Reading edits to a minibinder against a bacterial cupin

The target is a bacterial cupin, possibly a single domain of it: MRKEGWGMTTEERSRLESLDAVLRSENVRKQIRPIVERIRAELARKKAALMTWESIPLTIFGSPLPAQIRSAWVFVLRAGADTGVERHPNSHQRMMSFEGSGEMRTGDPEQSQPNVLVSNPDAPMECRWISIPRNVWHRPVVGAEADWVVVSFHTVPAEELIEERPDIRTSDRTKQMRYLEQK

The starting binder is: SLEEAMRGMSPEEKVKFLRGAVTEAIAEASRRTKALGPNPSEELVRRKFAAQRALLEAEQALTRALKEVERQ

The predicted pose of the binder on its target:
């Protein structure tokens, strides 16, 4: 019984709960914070950039992750950023709001759903995590108050992750790039 | 509105008020999420998104108030 449009399946919720438990552990958070601080410093130097990111070695998580998880990433998105629509033809993305808050708009760009994500641990899972299947368009929009830090999990190794964006010169075409090649 | 309710408050008073507002917004978002069944009406979906928006706004207001306290 699956209700993708209005909530997550029981199976997907269980996967997100497992990931959430790992990210809440003090040992894991201690290893992620220096990465976040490095990325913040990088973003402060790159004044034209709306965001920057870094892949995370899966070994820092210690515990087994769900078998389909093959890479993890930290993004810092600048306050006020709107980074445009993208999708991943080869990966199912699971993303959590690590610090700050933002809106992840999903679905057809002209009729997207406005998924709010906050970092308050008391908030329901659906307000802290989002599950984005392959080929679903998504667009992060950050409020003006603070940078947004997110942790993403993907179902392909980091070097294989593909980002697809609309081609600005041809409205019915897209452009694909490997994610690590964009920095 | 949260801004109207906070008129005249010190930054510290705003933080205390907004922590309560966040707690209430979380409770409402939880109720609306649980209220969604397998085939929710458009109205239930709208209310769930509205609750999420209210939570975001309360969190953003709290962030502003915390920055005000930090600057003192």
């Amino acid at each position: 019984m699956r209700k993708e449009g209005w909530g997550m399946t029981t199976e997907e919720r269980s996967r997100l709960e497992s990931l959430d438990a790992v990210l809440r552990s003090e040992n894991v958070r201690k290893q992620i914070r220096p990465i976040v601080e490095r990325i913040r410093a990088e973003l402060a130097r790159k004044k034209a950039a709306l965001m920057t990111w870094e892949s995370i070695p899966l070994t820092i998580f210690g515990s087994p992750l769900p078998a389909q998880i093959r890479s993890a990433w930290v993004f810092v998105l600048r306050a006020g950023a709107d980074t445009g629509v993208e999708r991943h033809p080869n990966s199912h993305q699971r993303m959590m709001s690590f610090e700050g808050s933002g809106e992840m708009r999903t679905g057809d760009p002209e009729q997207s759903q406005p998924n709010v994500l906050v970092s308050n641990p008391d908030a329901p899972m659906e307000c802290r995590w989002i599950s984005i299947p392959r080929n679903v368009w998504h667009r992060p929009v950050v409020g003006a108050e603070a940078d947004w830090v997110v942790v993403s999990f993907h179902t392909v190794p980091a070097e294989e992750l593909i980002e697809e964006r609309p081609d600005i010169r041809t409205s019915d075409r897209t452009k694909q790039m490997r994610y690590l090649e964009q920095k | 509105s949260l801004e109207e309710a906070m008129r005249g408050m010190s930054p510290e008073e705003k933080v205390k008020f907004l922590r309560g507002a966040v707690t209430e917004a979380i409770a409402e978002a939880s109720r609306r999420t649980k209220a969604l069944g397998p085939n929710p009406s458009e109205e239930l979906v709208r209310r769930k998104f509205a609750a999420q928006r209210a939570l975001l706004e309360a969190e953003q207001a709290l962030t502003r108030a915390l920055k005000e306290v930090e600057r003192q």

All structures and binding effects described here are predicted by computation, and none has been measured.

Mutant 1. Do the binder edits I26→E and Q52→M strengthen or weaken the complex with the target?

Result: They greatly weaken the predicted complex. I26, in the binder's second helix, rests against target N120, D122 and A123, while Q52, in its third helix, lies against target V116 and C127. The mutant has no reliable docking position. A glutamate near D122 could be repelled, but either edit may be responsible. The starting design stays.

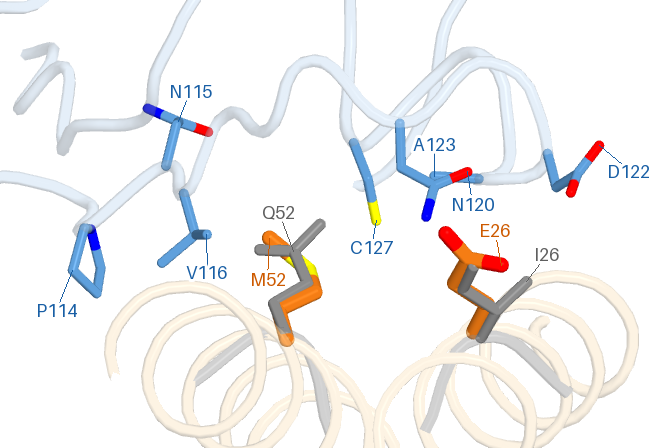
I26→E and Q52→M overlaid on the earlier pose near target V116, N120, D122, A123 and C127, with old side chains gray, new ones orange and target residues blue. In every panel, a dashed line is a polar contact in that particular model; only those that persist from model to model count as bonds in the text.

Mutant 2. How would you rate R53→E with L55→D as a change to binding?

Result: Very harmful, most likely, and the pair is dropped. In the third helix, R53 forms a salt bridge with target E103, and L55 sits against target V118 and C127. The model cannot place the mutant with certainty. Plausibly, E53 turns attraction into repulsion, while D55 pushes a charge against a nonpolar patch.

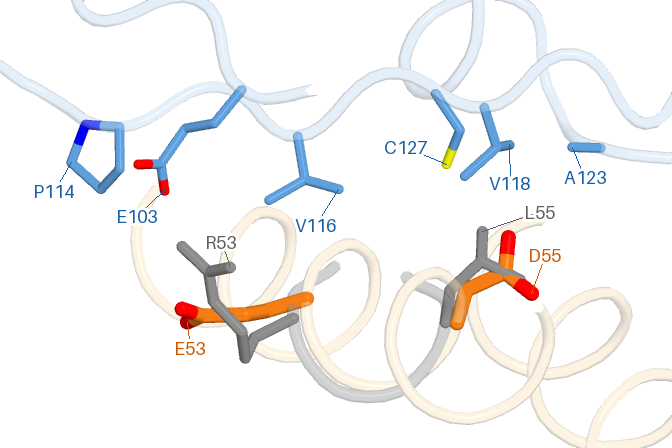
R53→E and L55→D with target E103, V118 and C127.

Mutant 3. Is binding better after T33→S and V45→T, or not?

Result: Not better; predicted binding is about unchanged. In the second helix, S33 keeps threonine's packing against target E126 and adds a hydrogen bond to it. In the third, the more polar T45 gives up valine's contact with target W6, and binder P40 also leaves that ring. Gain and loss may cancel. Neither edit is kept.

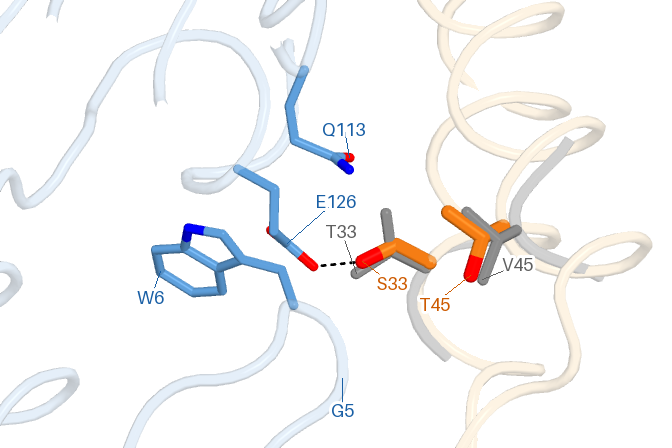
T33→S and V45→T with target W6 and E126.

Mutant 4. How do S30→T and E59→S change binding?

Result: They boost predicted binding. Position 30, in the second helix, only grazes target P124 before and after. In the third helix, E59 packs against target V118 and hydrogen-bonds to N120, whereas the short S59 merely brushes V118.

Elsewhere, binder A29 meets target P124, and Q60 gains a hydrogen bond and T63 a packing contact with target E145. Binder R64 loses its salt bridge to E145, T33 loosens from target E126, and F49 leaves target P114. With such mixed changes, the contacts do not clearly explain the gain. Both edits enter the best design so far.

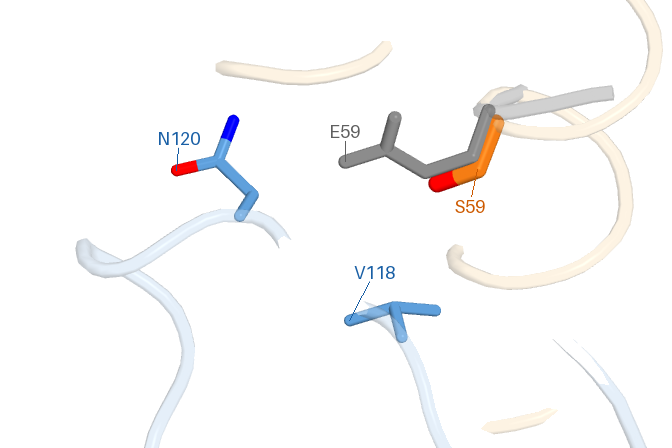
E59→S with target V118 and N120.

Mutant 5. Would you expect L55→R and L56→F to destabilise the complex?

Result: Yes, it is likely destabilised, and severely. These neighbouring leucines cover target V118 and C127 (L55) and V116 (L56), and no dependable pose emerges without them. A charged arginine and a bulky ring may fit poorly on this nonpolar surface. Both leucines stay.

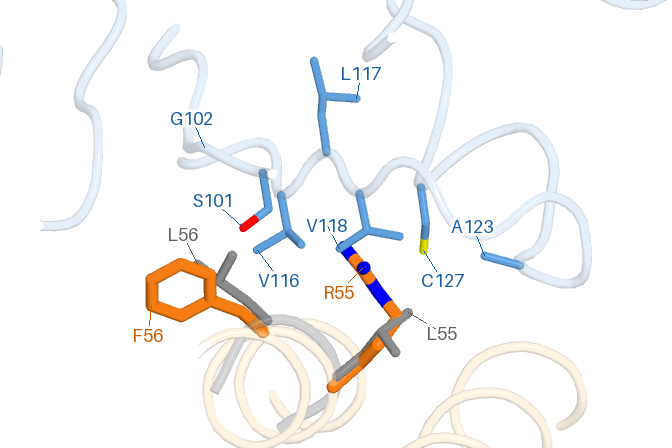
L55→R and L56→F overlaid on the earlier pose near target V116, V118 and C127.

Mutant 6. Is binding lost with P38→S and Q52→I?

Result: Yes, predicted binding declines sharply, so the pair is set aside. Position 38, in the loop between the second and third helices, has no lasting target contact either way. I52 meets target V116 and C127 just as glutamine does. Binder Q60 loses its hydrogen bond and T63 its packing with target E145, although R64 regains its salt bridge and T33 its contact with target E126. A branched isoleucine or a looser loop might alter the fit, but the size of the drop is unexplained.

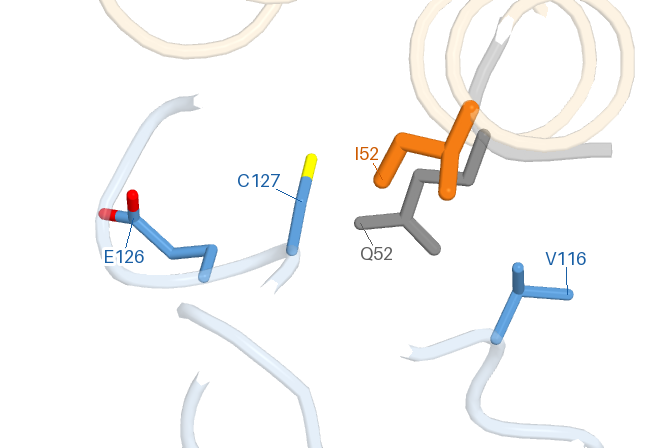
Q52→I with target V116, E126 and C127.

Mutant 7. Do G37→Q and K67→R strengthen or weaken the complex?

Result: They weaken it in the prediction and are discarded. R67, late in the third helix, keeps lysine's hydrogen bond to the backbone of target E145. In the loop, Q37 loses glycine's faint touch on target G5, while binder T33 regains packing with target E126. These contacts explain little; the loop may need a backbone shape that glycine adopts most easily.

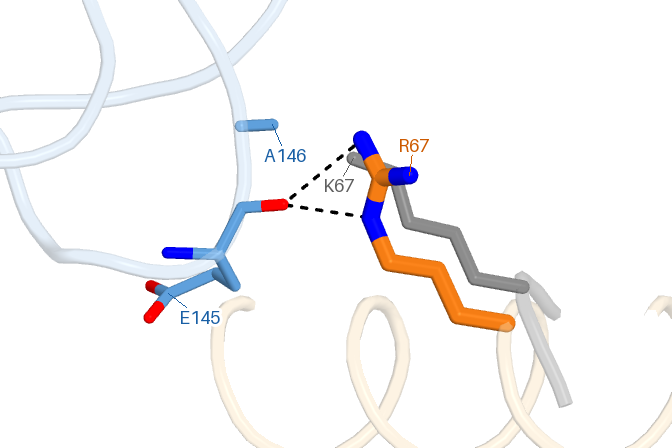
K67→R with target E145 and A146.

Mutant 8. How would you rate I26→R with Q60→L?

Result: Very harmful to predicted binding, and neither is kept. I26 ordinarily fits against the target's N120, D122 and A123 loop, and Q60 both packs against and hydrogen-bonds to target E145. The mutant finds no trustworthy pose. Leucine's side chain cannot make that bond, and arginine may be a poor shape for the loop despite the nearby negative charge.

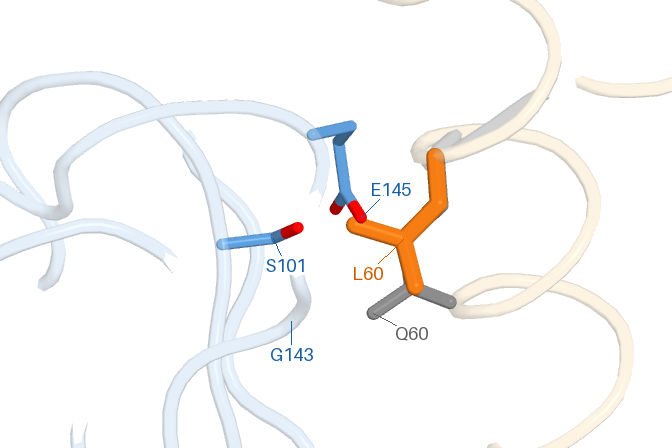
Q60→L overlaid on the earlier pose near target S101, G143 and E145.

Mutant 9. Is binding better after A29→H and T30→K, or not?

Result: No, it is predicted to be much worse. H29 gives up alanine's packing against target P124 and only skims C127, while K30 reaches P124 more fully than threonine. Binder I26 loses target N120 and D122, and F49 moves from target Q113 to P114. The larger side chains may prop the second helix away from the target. The best design so far stands.

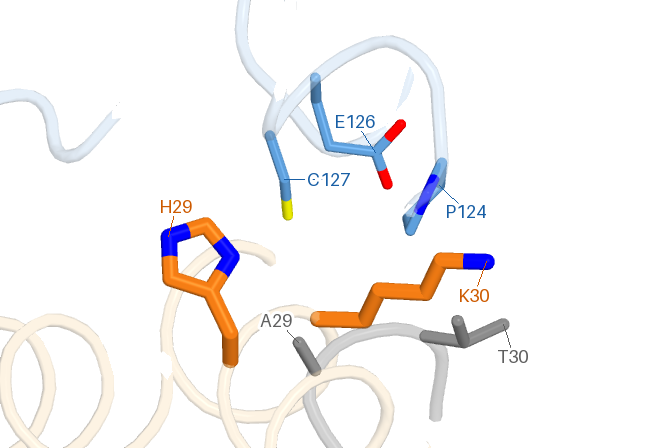
A29→H and T30→K with target P124, E126 and C127.

Mutant 10. How do G37→T and Q60→L change binding?

Result: They erode predicted binding and are left behind. T37 loses glycine's light touch on target G5. L60 only brushes target S101 and E145, without glutamine's hydrogen bond. Binder T63 and K67 also release E145, and I26 leaves target N120. Added packing by binder T33 and F49 apparently does not compensate. Since a pose survives Q60→L here, I26→R probably contributes to the larger drop in mutant 8.

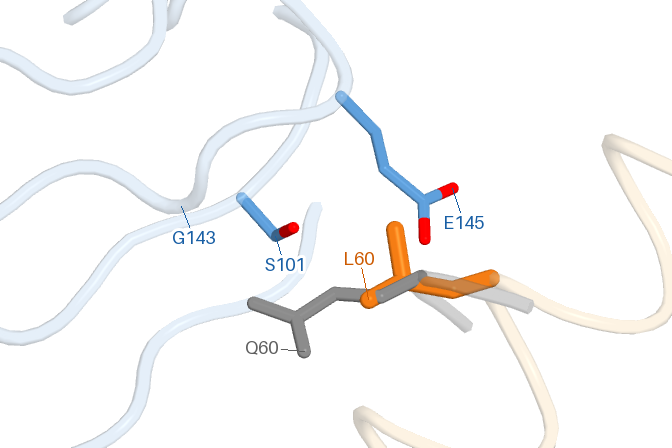
Q60→L with target S101, G143 and E145.

Mutant 11. Would you expect I26→L and L55→F to destabilise the complex?

Result: Yes, it is likely heavily destabilised. The original residues cover target N120, D122 and A123 (I26) and V118 and C127 (L55). Both replacements are hydrophobic, yet the mutant cannot be docked convincingly. This suggests that shape matters as well as greasiness at one or both sites. Neither edit is adopted.

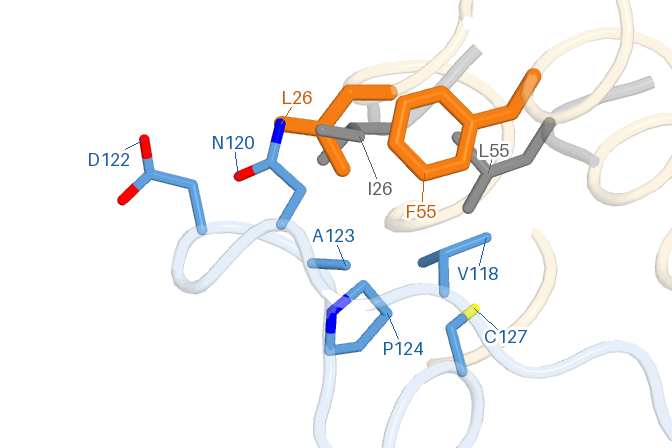
I26→L and L55→F with target V118, N120, D122, A123 and C127.

Mutant 12. Is binding lost with T30→Y and F49→E?

Result: Yes, predicted binding declines, and the pair is not carried forward. Y30 spreads over target P124 and E126, where threonine only grazes P124. In the third helix, E49 meets target P114 in place of phenylalanine's contact with Q113. The binder shifts: K48 and Q60 find new hydrogen bonds, but I26 loses target D122, A29 loses P124 and Q52 loses C127. The large tyrosine may be displacing the helices.

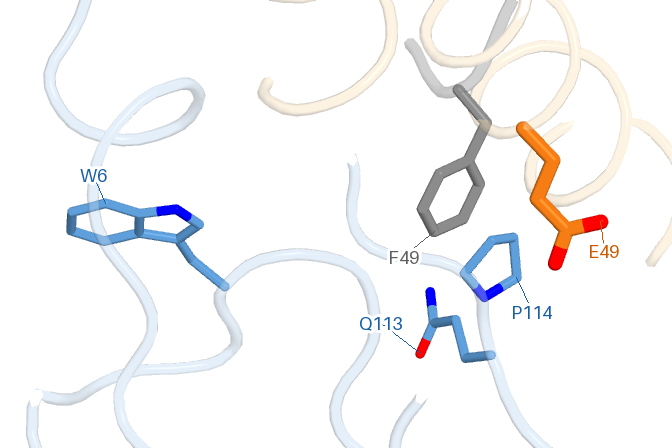
F49→E with target W6, Q113 and P114.

Mutant 13. Do T33→I and F49→E strengthen or weaken the complex?

Result: They strengthen the predicted complex. I33 packs against target P124 and E126, which threonine only brushes, though binder A29 leaves P124. E49 trades phenylalanine's contact with target Q113 for a salt bridge to target K3. Fuller nonpolar packing and a matched charge could both help. F49→E also appears in the weaker mutant 12, so its value may depend on its partner edit. Both edits join the best design so far.

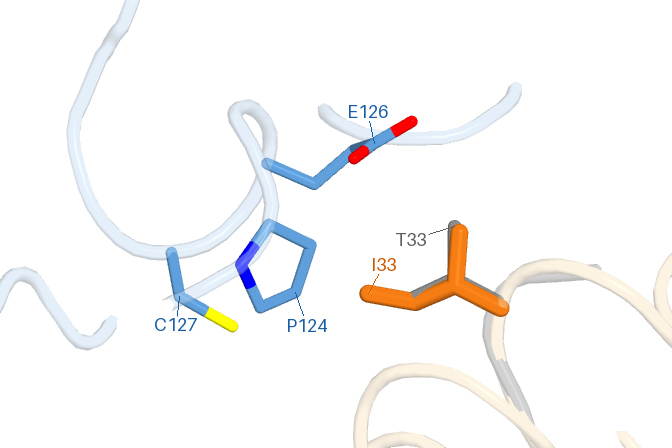
T33→I with target P124, E126 and C127.

Mutant 14. How would you rate E49→L with R53→F?

Result: Neutral, most likely. L49 loses the salt bridge to target K3 and only skims P114. F53 replaces the salt bridge to target E103 with packing across E103, P114 and V116, and binder R64 now leans on target E145. The new packing may offset the lost charge pairs. E49 and R53 stay.

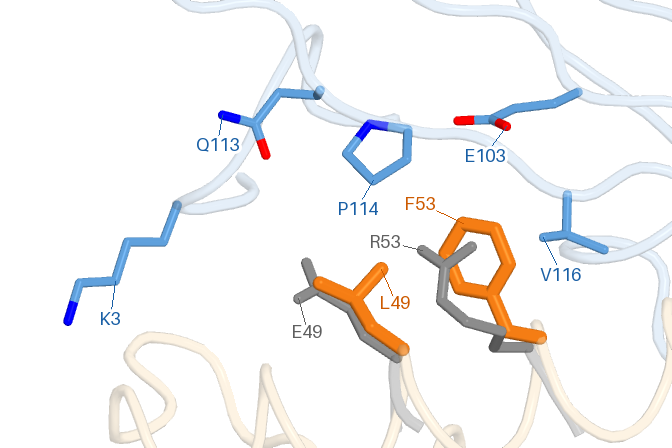
E49→L and R53→F with target K3, E103, P114 and V116.

Mutant 15. Is binding better after I33→K and P40→L, or not?

Result: No, the prediction is far worse, so both are dropped. I33 covers target P124 and E126, while P40, in the binder's loop, lightly touches target M1. The mutant has no credible pose. Lysine might be expected to pair with E126, but it may fit poorly against P124, or losing the proline may unsettle the loop.

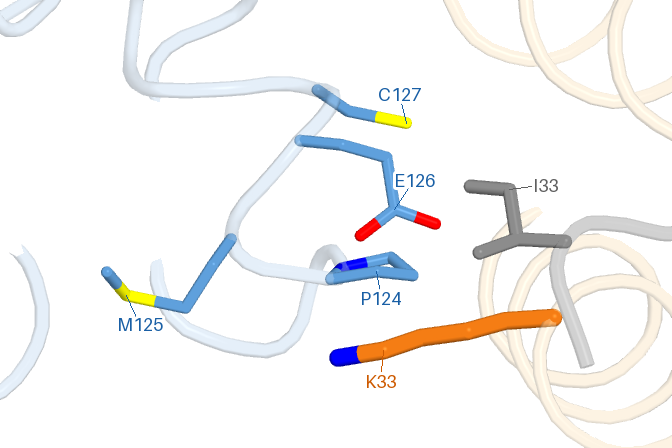
I33→K with target P124, M125, E126 and C127.

Mutant 16. How do T30→F and Q52→K change binding?

Result: They badly erode predicted binding and are not kept. F30 goes beyond threonine's graze of target P124 to pack against A123 and P124. K52 keeps glutamine's packing with target V116 and C127 and adds hydrogen bonds to the backbone of V116 and E126. Binder L56 and S59 gain contacts too, but I26 loses target N120, Q60 its hydrogen bond to target E145, and T63 its packing there. The added contacts may come at the cost of the overall fit and a partly buried charge.

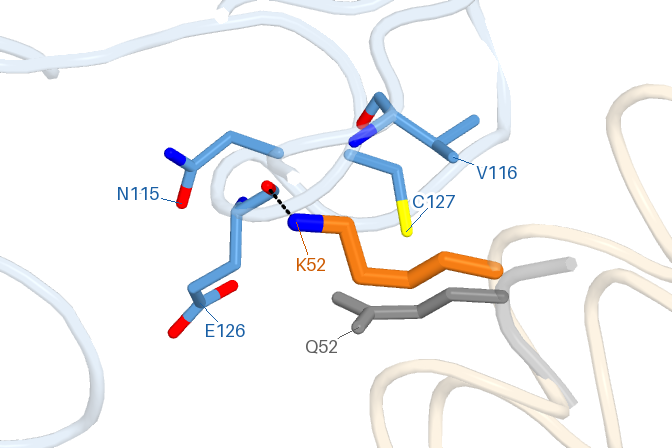
Q52→K with target V116, E126 and C127.

The best design overall is mutant 13, carrying S30→T, T33→I, F49→E and E59→S. It is predicted to bind far better than the start, with a confidently modelled interface.

Its sequence is: SLEEAMRGMSPEEKVKFLRGAVTEAIAEATRRIKALGPNPSEELVRRKEAAQRALLEASQALTRALKEVERQ

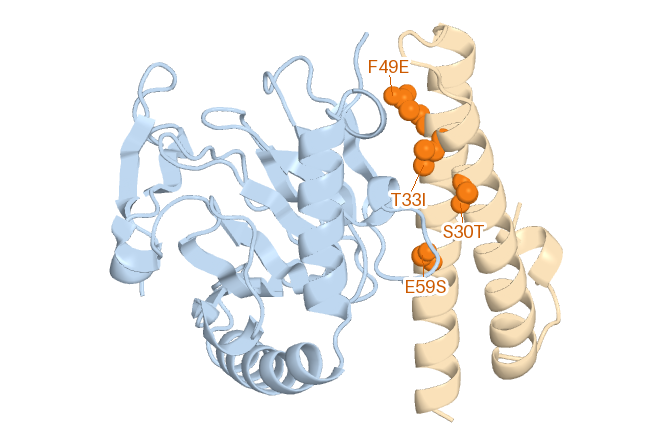
The whole final complex, with the target pale blue, the binder pale orange and side chains that differ from the start as orange spheres.

Edits come in pairs throughout, so lessons about single positions are inferences. The predictions favor a closely fitted, uncharged centre: binder I26 against target N120, D122 and A123, L55 against V118 and C127, L56 against V116, and Q52 against V116 and C127. Every mutant altering one of these is predicted to bind far worse, even with hydrophobic replacements.

Around that centre, the predictions favor I33 on target P124 and E126, with nonpolar L36 and V45 against target W6 and K3. They favor binder E49 opposite target K3 and R53 opposite E103, although leucine and phenylalanine together do about as well there. Target E145 is best served by binder Q60 and K67 as hydrogen-bond donors, with T63 packed alongside.

They also favor small side chains at binder positions 29, 30 and 59, and keeping G37, P38 and P40 in the loop. The things to avoid are bulk at 29 and 30, new charges in the centre or at 33, a negative charge facing target E103, and losing the hydrogen bond from Q60.